Biochemist: The target is a D-Ala-D-Ala carboxypeptidase family metallohydrolase from Cetobacterium: MNKKISNYFSEKESIKSSTGDRLGIKNVVPENLKKIVAYTAARMDTVRLFLNVPCTVNSFYRNLQLNNAVGGSKTSDHMNGRAIDFVPVGMNLREAYNKIKNSGLSYDQLIIYPNQRFIHISFKDDITTERKMAFEK

The starting minibinder has 66 residues: QTAESKEIQAEIFKRTLLRMNLSPEQKQAFAKAIRELRREARKLRGESSEEEDEEDAEELQAIINQ

In silico complex, binder last:
């Protein structure tokens, strides 16, 4: 059963990985991170509503094995459930990135990956410490 | 998702609606989402009310008109 963890996002989306599925890696949110993942999803709800288009989740929580398999950083915010990679549906990727960047919405990192065709966004527990760092990779 | 979590998300959306320079389309989307979240929360509490839904609509329209 696919349970909602926020207004727009589900438990199934929080562990989604095509790489993990292909390689048989079991990616499950540990109990101690479930509240953090739900918080991150709720923060992304505001971004999703601000853009007002569907946002396909490419990657959210990654356990260690999955993060290694996708070549993620050892300090990846995905491993603590604080980052989401997504694709806006029906909006140009650069347009979505620029709308978020110029919006006054808070985030820690906002990274556009034009070649891989997705946006990475991350958040912190304390919004006042968020760096609002936006750049291209 | 609990009634309380829906109420919290509605308040987050309301704060965004009050504080952000939003387009008319965005303002309507946020107002609609807030109203839906509150309606769903009341339903989960067994407290559905057409009067409260109408009060929400009036409150949100007043915010949009600011």
């Amino acid at each position: 059963m696919n349970k909602k963890i926020s207004n727009y996002f589900s438990e199934k989306e929080s562990i989604k990985s095509s790489t993990g599925d292909r390689l048989g890696i079991k990616n499950v949110v540990p109990e101690n991170l479930k509240k953090i993942v739900a918080y991150t999803a709720a923060r992304m709800d505001t971004v999703r509503l601000f853009l007002n288009v569907p946002c396909t989740v490419n990657s959210f929580y990654r356990n260690l094995q999955l993060n290694n398999a996708v070549g993620g950083s050892k300090t990846s915010d995905h491993m603590n459930g604080r980052a989401i990679d997504f694709v806006p549906v029906g909006m140009n990727l650069r347009e979505a990135y620029n709308k978020i960047k110029n919006s006054g919405l808070s985030y820690d990192q906002l990274i556009i990956y034009p070649n891989q065709r997705f946006i990475h966004i991350s958040f912190k527990d304390d919004i006042t410490t968020e760096r609002k760092m936006a750049f291209e990779k | 998702q609990t009634a309380e979590s829906k109420e919290i998300q509605a308040e987050i959306f309301k704060r965004t609606l009050l504080r952000m320079n939003l387009s008319p389309e965005q303002k309507q989307a946020f107002a609609k989402a807030i109203r839906e979240l509150r309606r769903e929360a009341r339903k989960l509490r067994g407290e559905s009310s057409e009067e409260e839904d109408e009060e929400d609509a009036e409150e949100l329209q007043a915010i949009i008109n600011q």

Where does it sit?

Structural biologist: Against a target helix bearing Thr46, Leu49 and Phe50, and the loops around Asn7 and Leu105. All structures and outcomes here are computed predictions, untested by experiment.

Biochemist: True or false: editing the binder with p.Phe13Tyr and p.Phe30Asp boosts affinity.

Structural biologist: False; predicted affinity plunges. Both phenylalanines pack against target Thr46 and Leu49, and the mutant has no reliable pose. Burying polar groups is probably costly, though either edit could be responsible.

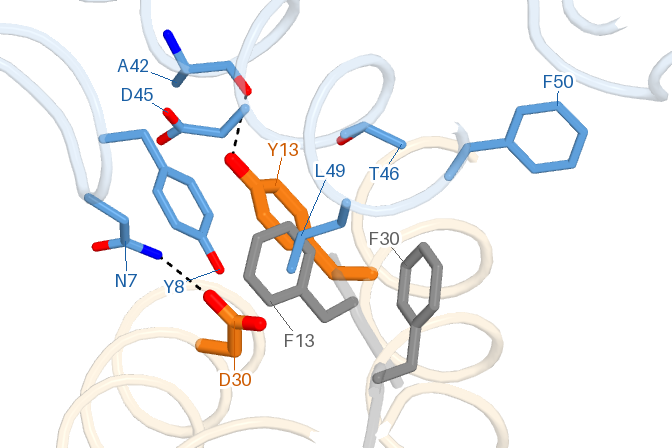
Binder edits p.Phe13Tyr and p.Phe30Asp, old side chains gray and new orange, with target Thr46, Leu49 and Phe50 in blue. Throughout, dashed lines are the polar contacts of just the one model drawn; the text counts only contacts that most of the models share.

Biochemist: Tighter or looser after p.Leu37Arg?

Structural biologist: Far looser, as modelled. Leu37, on binder helix 2, rests against target Asn7; with arginine, placement becomes uncertain. A long, charged side chain may fit poorly there.

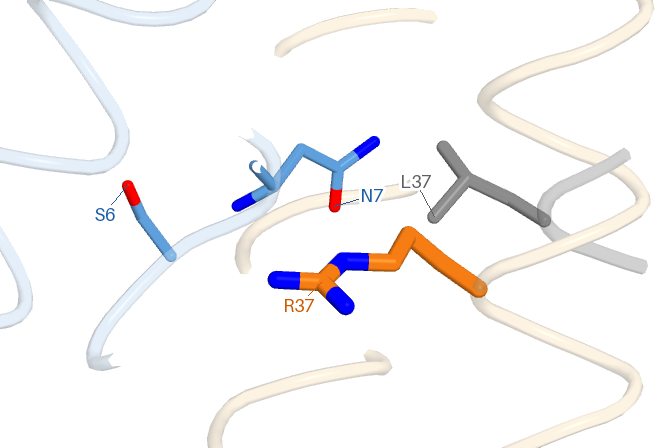
Edit p.Leu37Arg beside target Ser6 and Asn7.

Biochemist: Suppose someone swaps in p.Met20Leu and p.Leu22Val. An upgrade?

Structural biologist: No, a predicted downgrade. Both binder loop positions still meet target Phe50, but position 20 loses target Ser103. The altered branching may suit this surface less well.

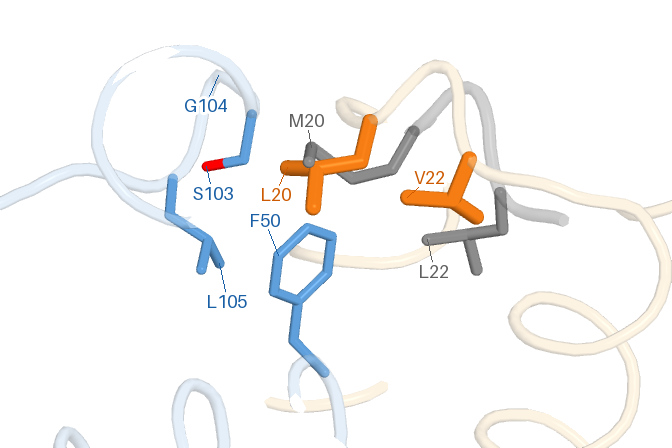
Edits p.Met20Leu and p.Leu22Val near target Phe50 and Ser103.

Biochemist: Does p.Phe30Ile reduce binding?

Structural biologist: Yes, predicted binding drops sharply. Phe30, on binder helix 2, covers target Thr46, Leu49 and Phe50, and isoleucine leaves no dependable pose. Hydrophobicity alone seems insufficient without the flat ring.

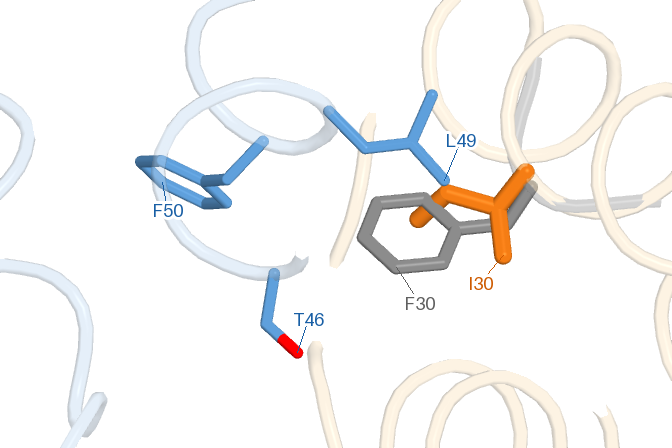
Edit p.Phe30Ile overlaid on the parent pose, with target Thr46, Leu49 and Phe50.

Biochemist: Is the mutant with p.Gln1Trp and p.Leu37Ala a stronger binder?

Structural biologist: No, it's predicted to be weaker. Tryptophan extends the binder's N-terminal contact from target Ser6 to Lys4 and Ile5. Alanine loses target Asn7, which binder Phe13 picks up. Losing leucine may outweigh those gains.

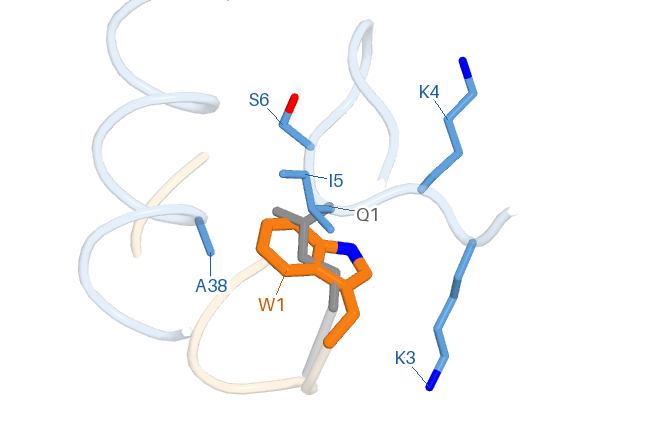
Edit p.Gln1Trp near target Lys4, Ile5 and Ser6, with the parent overlaid on the new pose.

Biochemist: True or false: p.Gln1Asp raises affinity.

Structural biologist: False; computed affinity stays level. Glutamine lies against target Ser6, while aspartate only grazes Lys4, suggesting that this packing contributes little. The parent sequence stays unchanged.

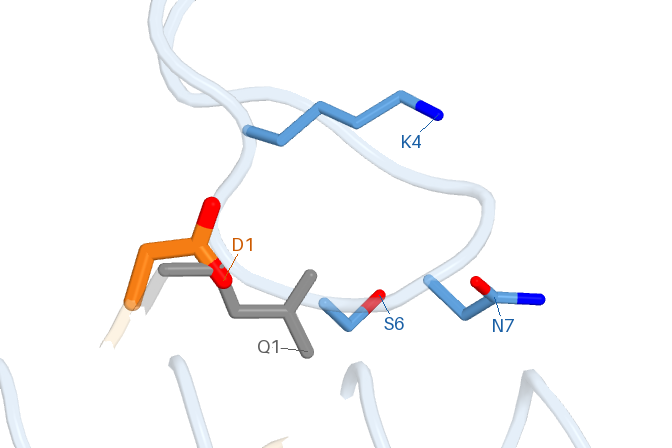
Edit p.Gln1Asp beside target Lys4 and Ser6.

Biochemist: Tighter or looser with p.Ala29Phe and p.Phe30Tyr?

Structural biologist: Much looser in the prediction, with no trustworthy pose. Binder Ala29 skims target Leu49 and Asn52, next to Phe30's patch. Either the added bulk or tyrosine's hydroxyl could disrupt the fit.

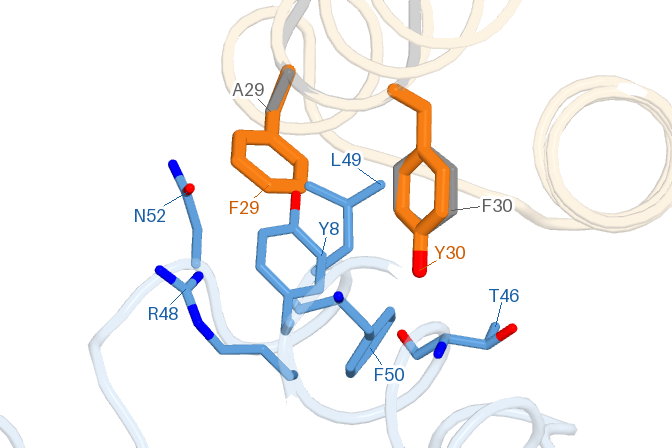
Edits p.Ala29Phe and p.Phe30Tyr overlaid on the parent pose, near target Leu49, Phe50 and Asn52.

Biochemist: Suppose we take p.Ser5Glu and p.Gln9Asn. Is that an upgrade?

Structural biologist: Yes, a predicted upgrade, and this becomes the parent sequence. On binder helix 1, Gln9 makes only glancing contacts, whereas Asn9 hydrogen-bonds to target Asp45 and the Asn7 backbone and packs against Ala42. Position 5 goes from no stable contact to brushing target Ala38. Binder Ile12 also gains target Tyr39 and Ala42, and Gln1 a backbone hydrogen bond with target Lys4. The shorter amide plausibly seats the helix better, though neither edit is tried alone.

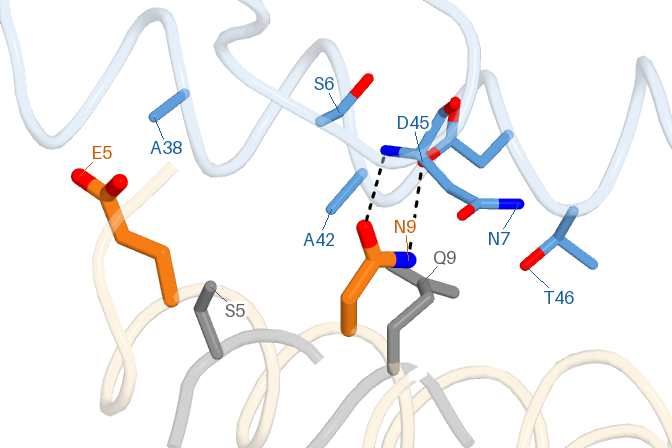
Edits p.Ser5Glu and p.Gln9Asn near target Asn7, Ala38, Ala42 and Asp45.

Biochemist: Do p.Gln1Ser and p.Ala33Leu reduce binding?

Structural biologist: Yes, a steep loss is expected, and the pose is unresolved. In the parent, Gln1 lies along target Lys4 to Ser6, and Ala33 just reaches target Leu49. Since position 1 tolerates aspartate, I suspect crowding by leucine.

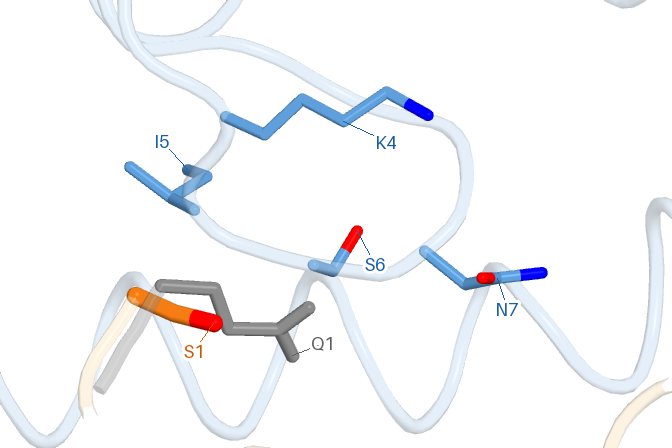
Edit p.Gln1Ser overlaid on the parent pose, beside target Lys4, Ile5 and Ser6.

Biochemist: Do p.Phe13Ala and p.Gln26Trp make a stronger binder?

Structural biologist: No, a far weaker one as modelled, with no settled placement. The edits remove helix 1's ring against target Asp45, Thr46 and Leu49, and helix 2's glutamine, which hydrogen-bonds to the target Phe50 backbone. Either loss could matter.

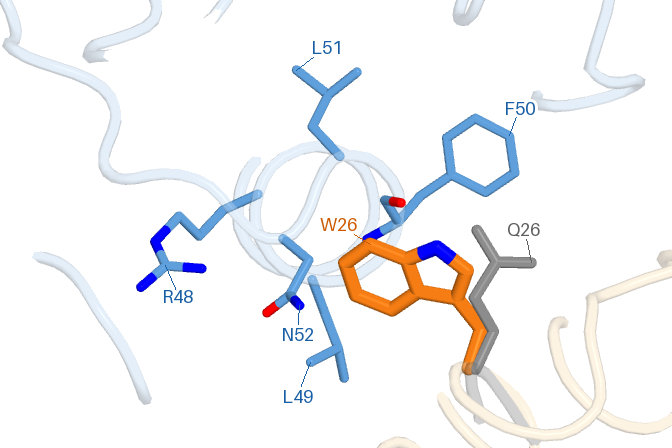
Edit p.Gln26Trp overlaid on the parent pose, near target Leu49 and Phe50.

Biochemist: True or false: p.Arg15His with p.Leu22Met boosts affinity.

Structural biologist: False; predicted affinity holds level, so neither is kept. Histidine, like arginine, grazes target Ile127, while methionine touches target Phe50 more lightly than leucine does. Both seem tolerated.

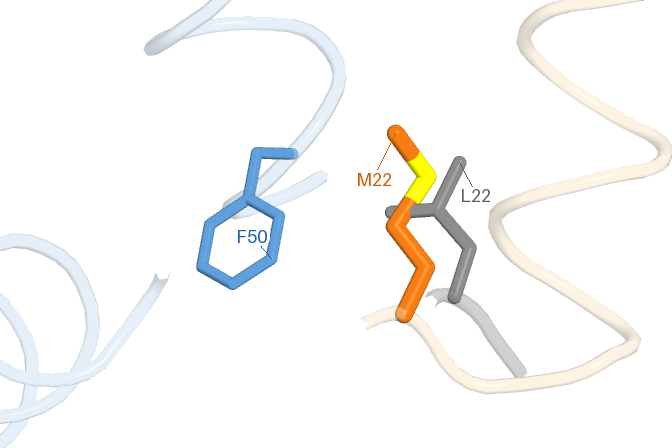
Edit p.Leu22Met beside target Phe50.

Biochemist: Tighter or looser after p.Leu22Gln and p.Phe30Ile?

Structural biologist: Far looser, by prediction. Both original residues press on target Phe50, and the mutant cannot be placed reliably. Since p.Phe30Ile is damaging alone, this says little about glutamine.

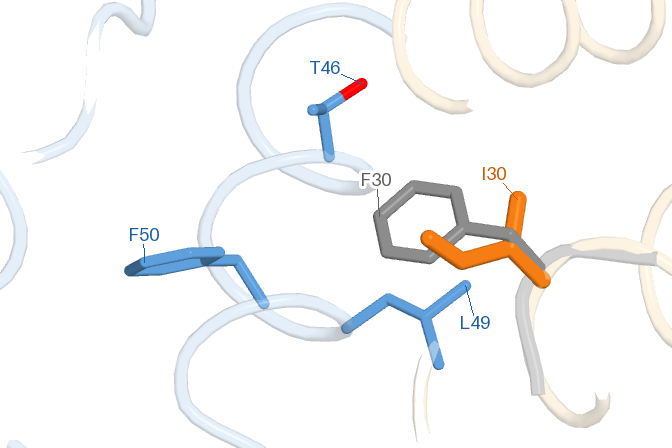
Edit p.Phe30Ile overlaid on the parent pose, facing target Thr46, Leu49 and Phe50.

Biochemist: Suppose it's p.Leu22Met and p.Phe30Trp instead. An upgrade?

Structural biologist: No, a large predicted downgrade, leaving no convincing pose against target Phe50. Methionine is tolerated alongside p.Arg15His, so suspicion falls on tryptophan, perhaps too large for phenylalanine's place.

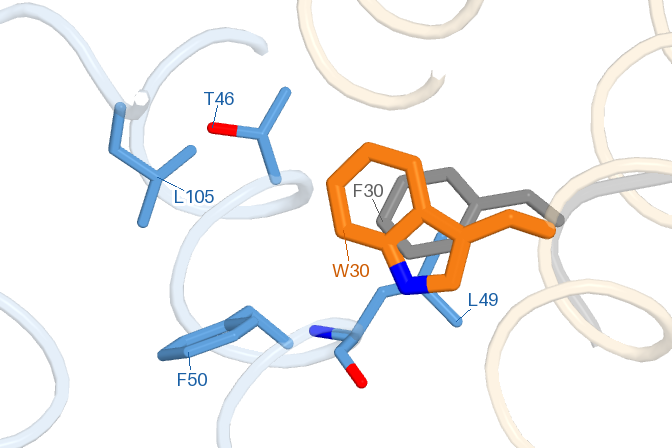
Edit p.Phe30Trp near target Thr46, Leu49, Phe50 and Leu105.

Biochemist: Does pairing p.Phe30Ile with p.Ala33Ile reduce binding?

Structural biologist: Yes, modelled binding falls greatly, and placement is doubtful. Both positions face target Leu49 in the parent, but enlarging the alanine apparently cannot make up for the missing ring.

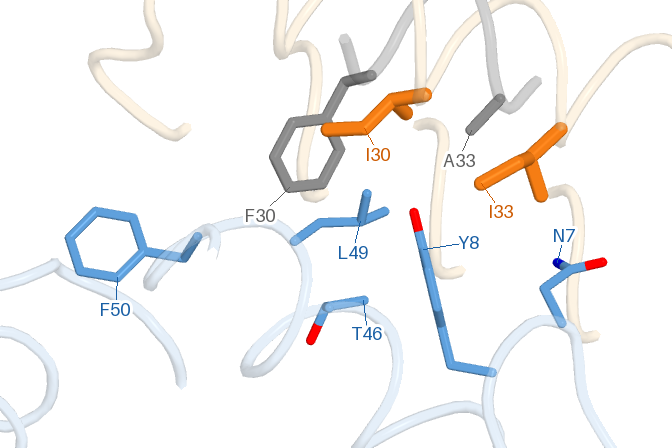
Edits p.Phe30Ile and p.Ala33Ile near target Thr46, Leu49 and Phe50.

Biochemist: Is the mutant with p.Glu5Asp and p.Asn65Asp stronger?

Structural biologist: Yes, predicted stronger, and it becomes the parent sequence. Where binder Glu5 brushes target Ala38, Asp5 forms a salt bridge with target Lys35. Position 65, on binder helix 3, has no stable contact either way. The better-placed carboxylate is the likelier cause, though it isn't isolated.

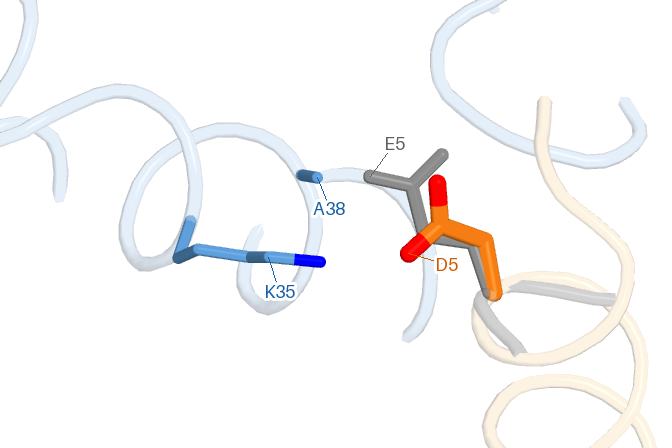
Edit p.Glu5Asp beside target Lys35 and Ala38.

Biochemist: True or false: p.Met20Ala increases affinity.

Structural biologist: True, computed affinity goes up, and the edit joins the parent sequence. Methionine packs against target Phe50 and Ser103 to Leu105; alanine only skims that latter stretch. However, binder Asn21 gains a backbone-to-backbone hydrogen bond with target Ser103, and binder Thr16 shifts from target Thr46 to Leu105. A small side chain may let the backbones approach, which leucine presumably would not.

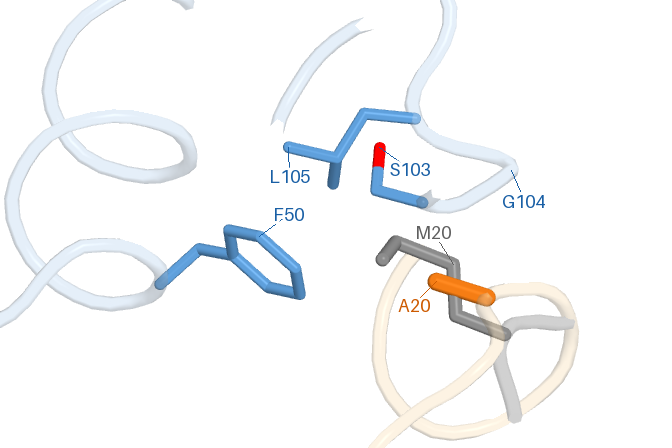
Edit p.Met20Ala near target Phe50, Ser103, Gly104 and Leu105.

Biochemist: Tighter or looser with p.Asn9Val and p.Ile12Leu?

Structural biologist: Neither, really, in the prediction, so the parent sequence stands. Leucine keeps isoleucine's contacts with target Tyr39, Ala42 and Arg43. Valine meets target Ala42 and Asp45 without asparagine's hydrogen bonds. Binder Gln1 and Leu37 lose contacts too, while Thr16 regains target Thr46. The contacts don't explain why this costs so little.

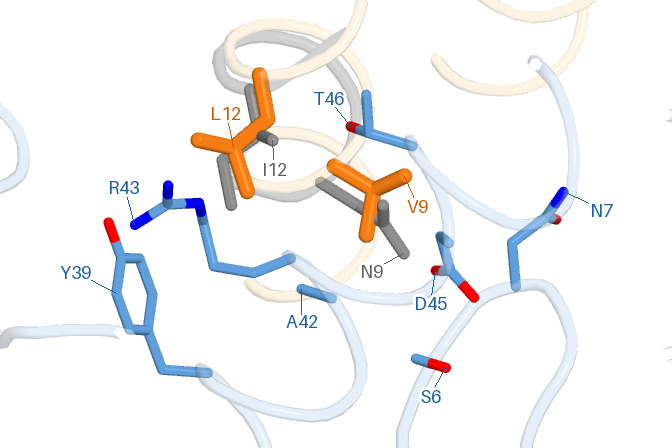
Edits p.Asn9Val and p.Ile12Leu near target Tyr39, Ala42, Arg43 and Asp45.

Biochemist: Suppose someone introduces p.Phe13Met. Would that be an upgrade?

Structural biologist: No, a downgrade is predicted. Methionine keeps target Asp45 and Leu49 but loses Thr46, and the hydrogen bonds from binder Gln1 and Asn9 disappear. The ring may hold helix 1 in position.

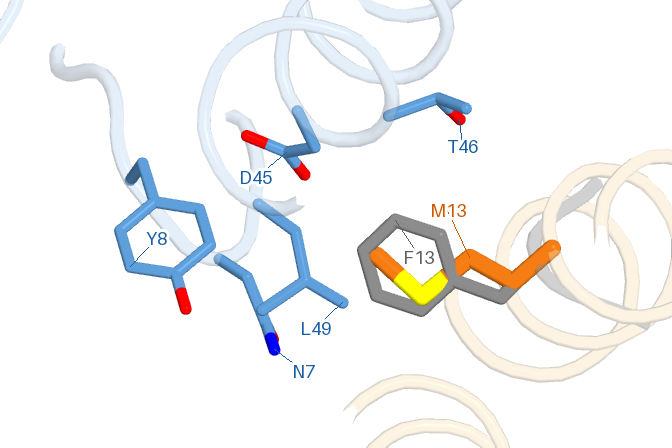
Edit p.Phe13Met beside target Asp45, Thr46 and Leu49.

Biochemist: Which design comes out best overall?

Structural biologist: The one carrying p.Ser5Asp, p.Gln9Asn, p.Met20Ala and p.Asn65Asp, with a confidently modelled interface and far better predicted binding than the start: QTAEDKEINAEIFKRTLLRANLSPEQKQAFAKAIRELRREARKLRGESSEEEDEEDAEELQAIIDQ

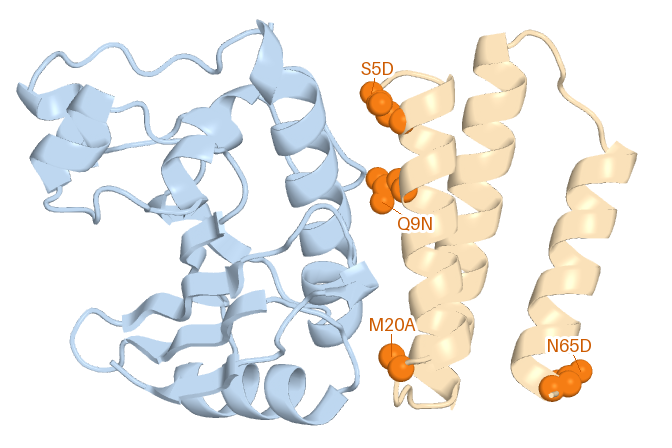
The final complex, target pale blue and binder pale orange, with side chains that differ from the start as orange spheres.

Biochemist: So what does this target want from a binder?

Structural biologist: The predictions favor phenylalanines at binder positions 13 and 30, together covering target Thr46, Leu49 and Phe50. Around them, binder Leu22 and Gln26 meet target Phe50, Leu37 meets target Asn7, and an aliphatic residue at 12 meets target Tyr39 and Ala42. At the edges they favor short side chains: aspartate at 5 for target Lys35, alanine at 20 to allow backbone pairing with target Ser103, and asparagine at 9 for target Asp45, although valine there does about as well alongside Leu12.

They argue against replacing either phenylalanine, especially Phe30, and against arginine at 37. More tentatively, since those edits never come alone, they also disfavor added bulk at binder positions 26, 29 and 33.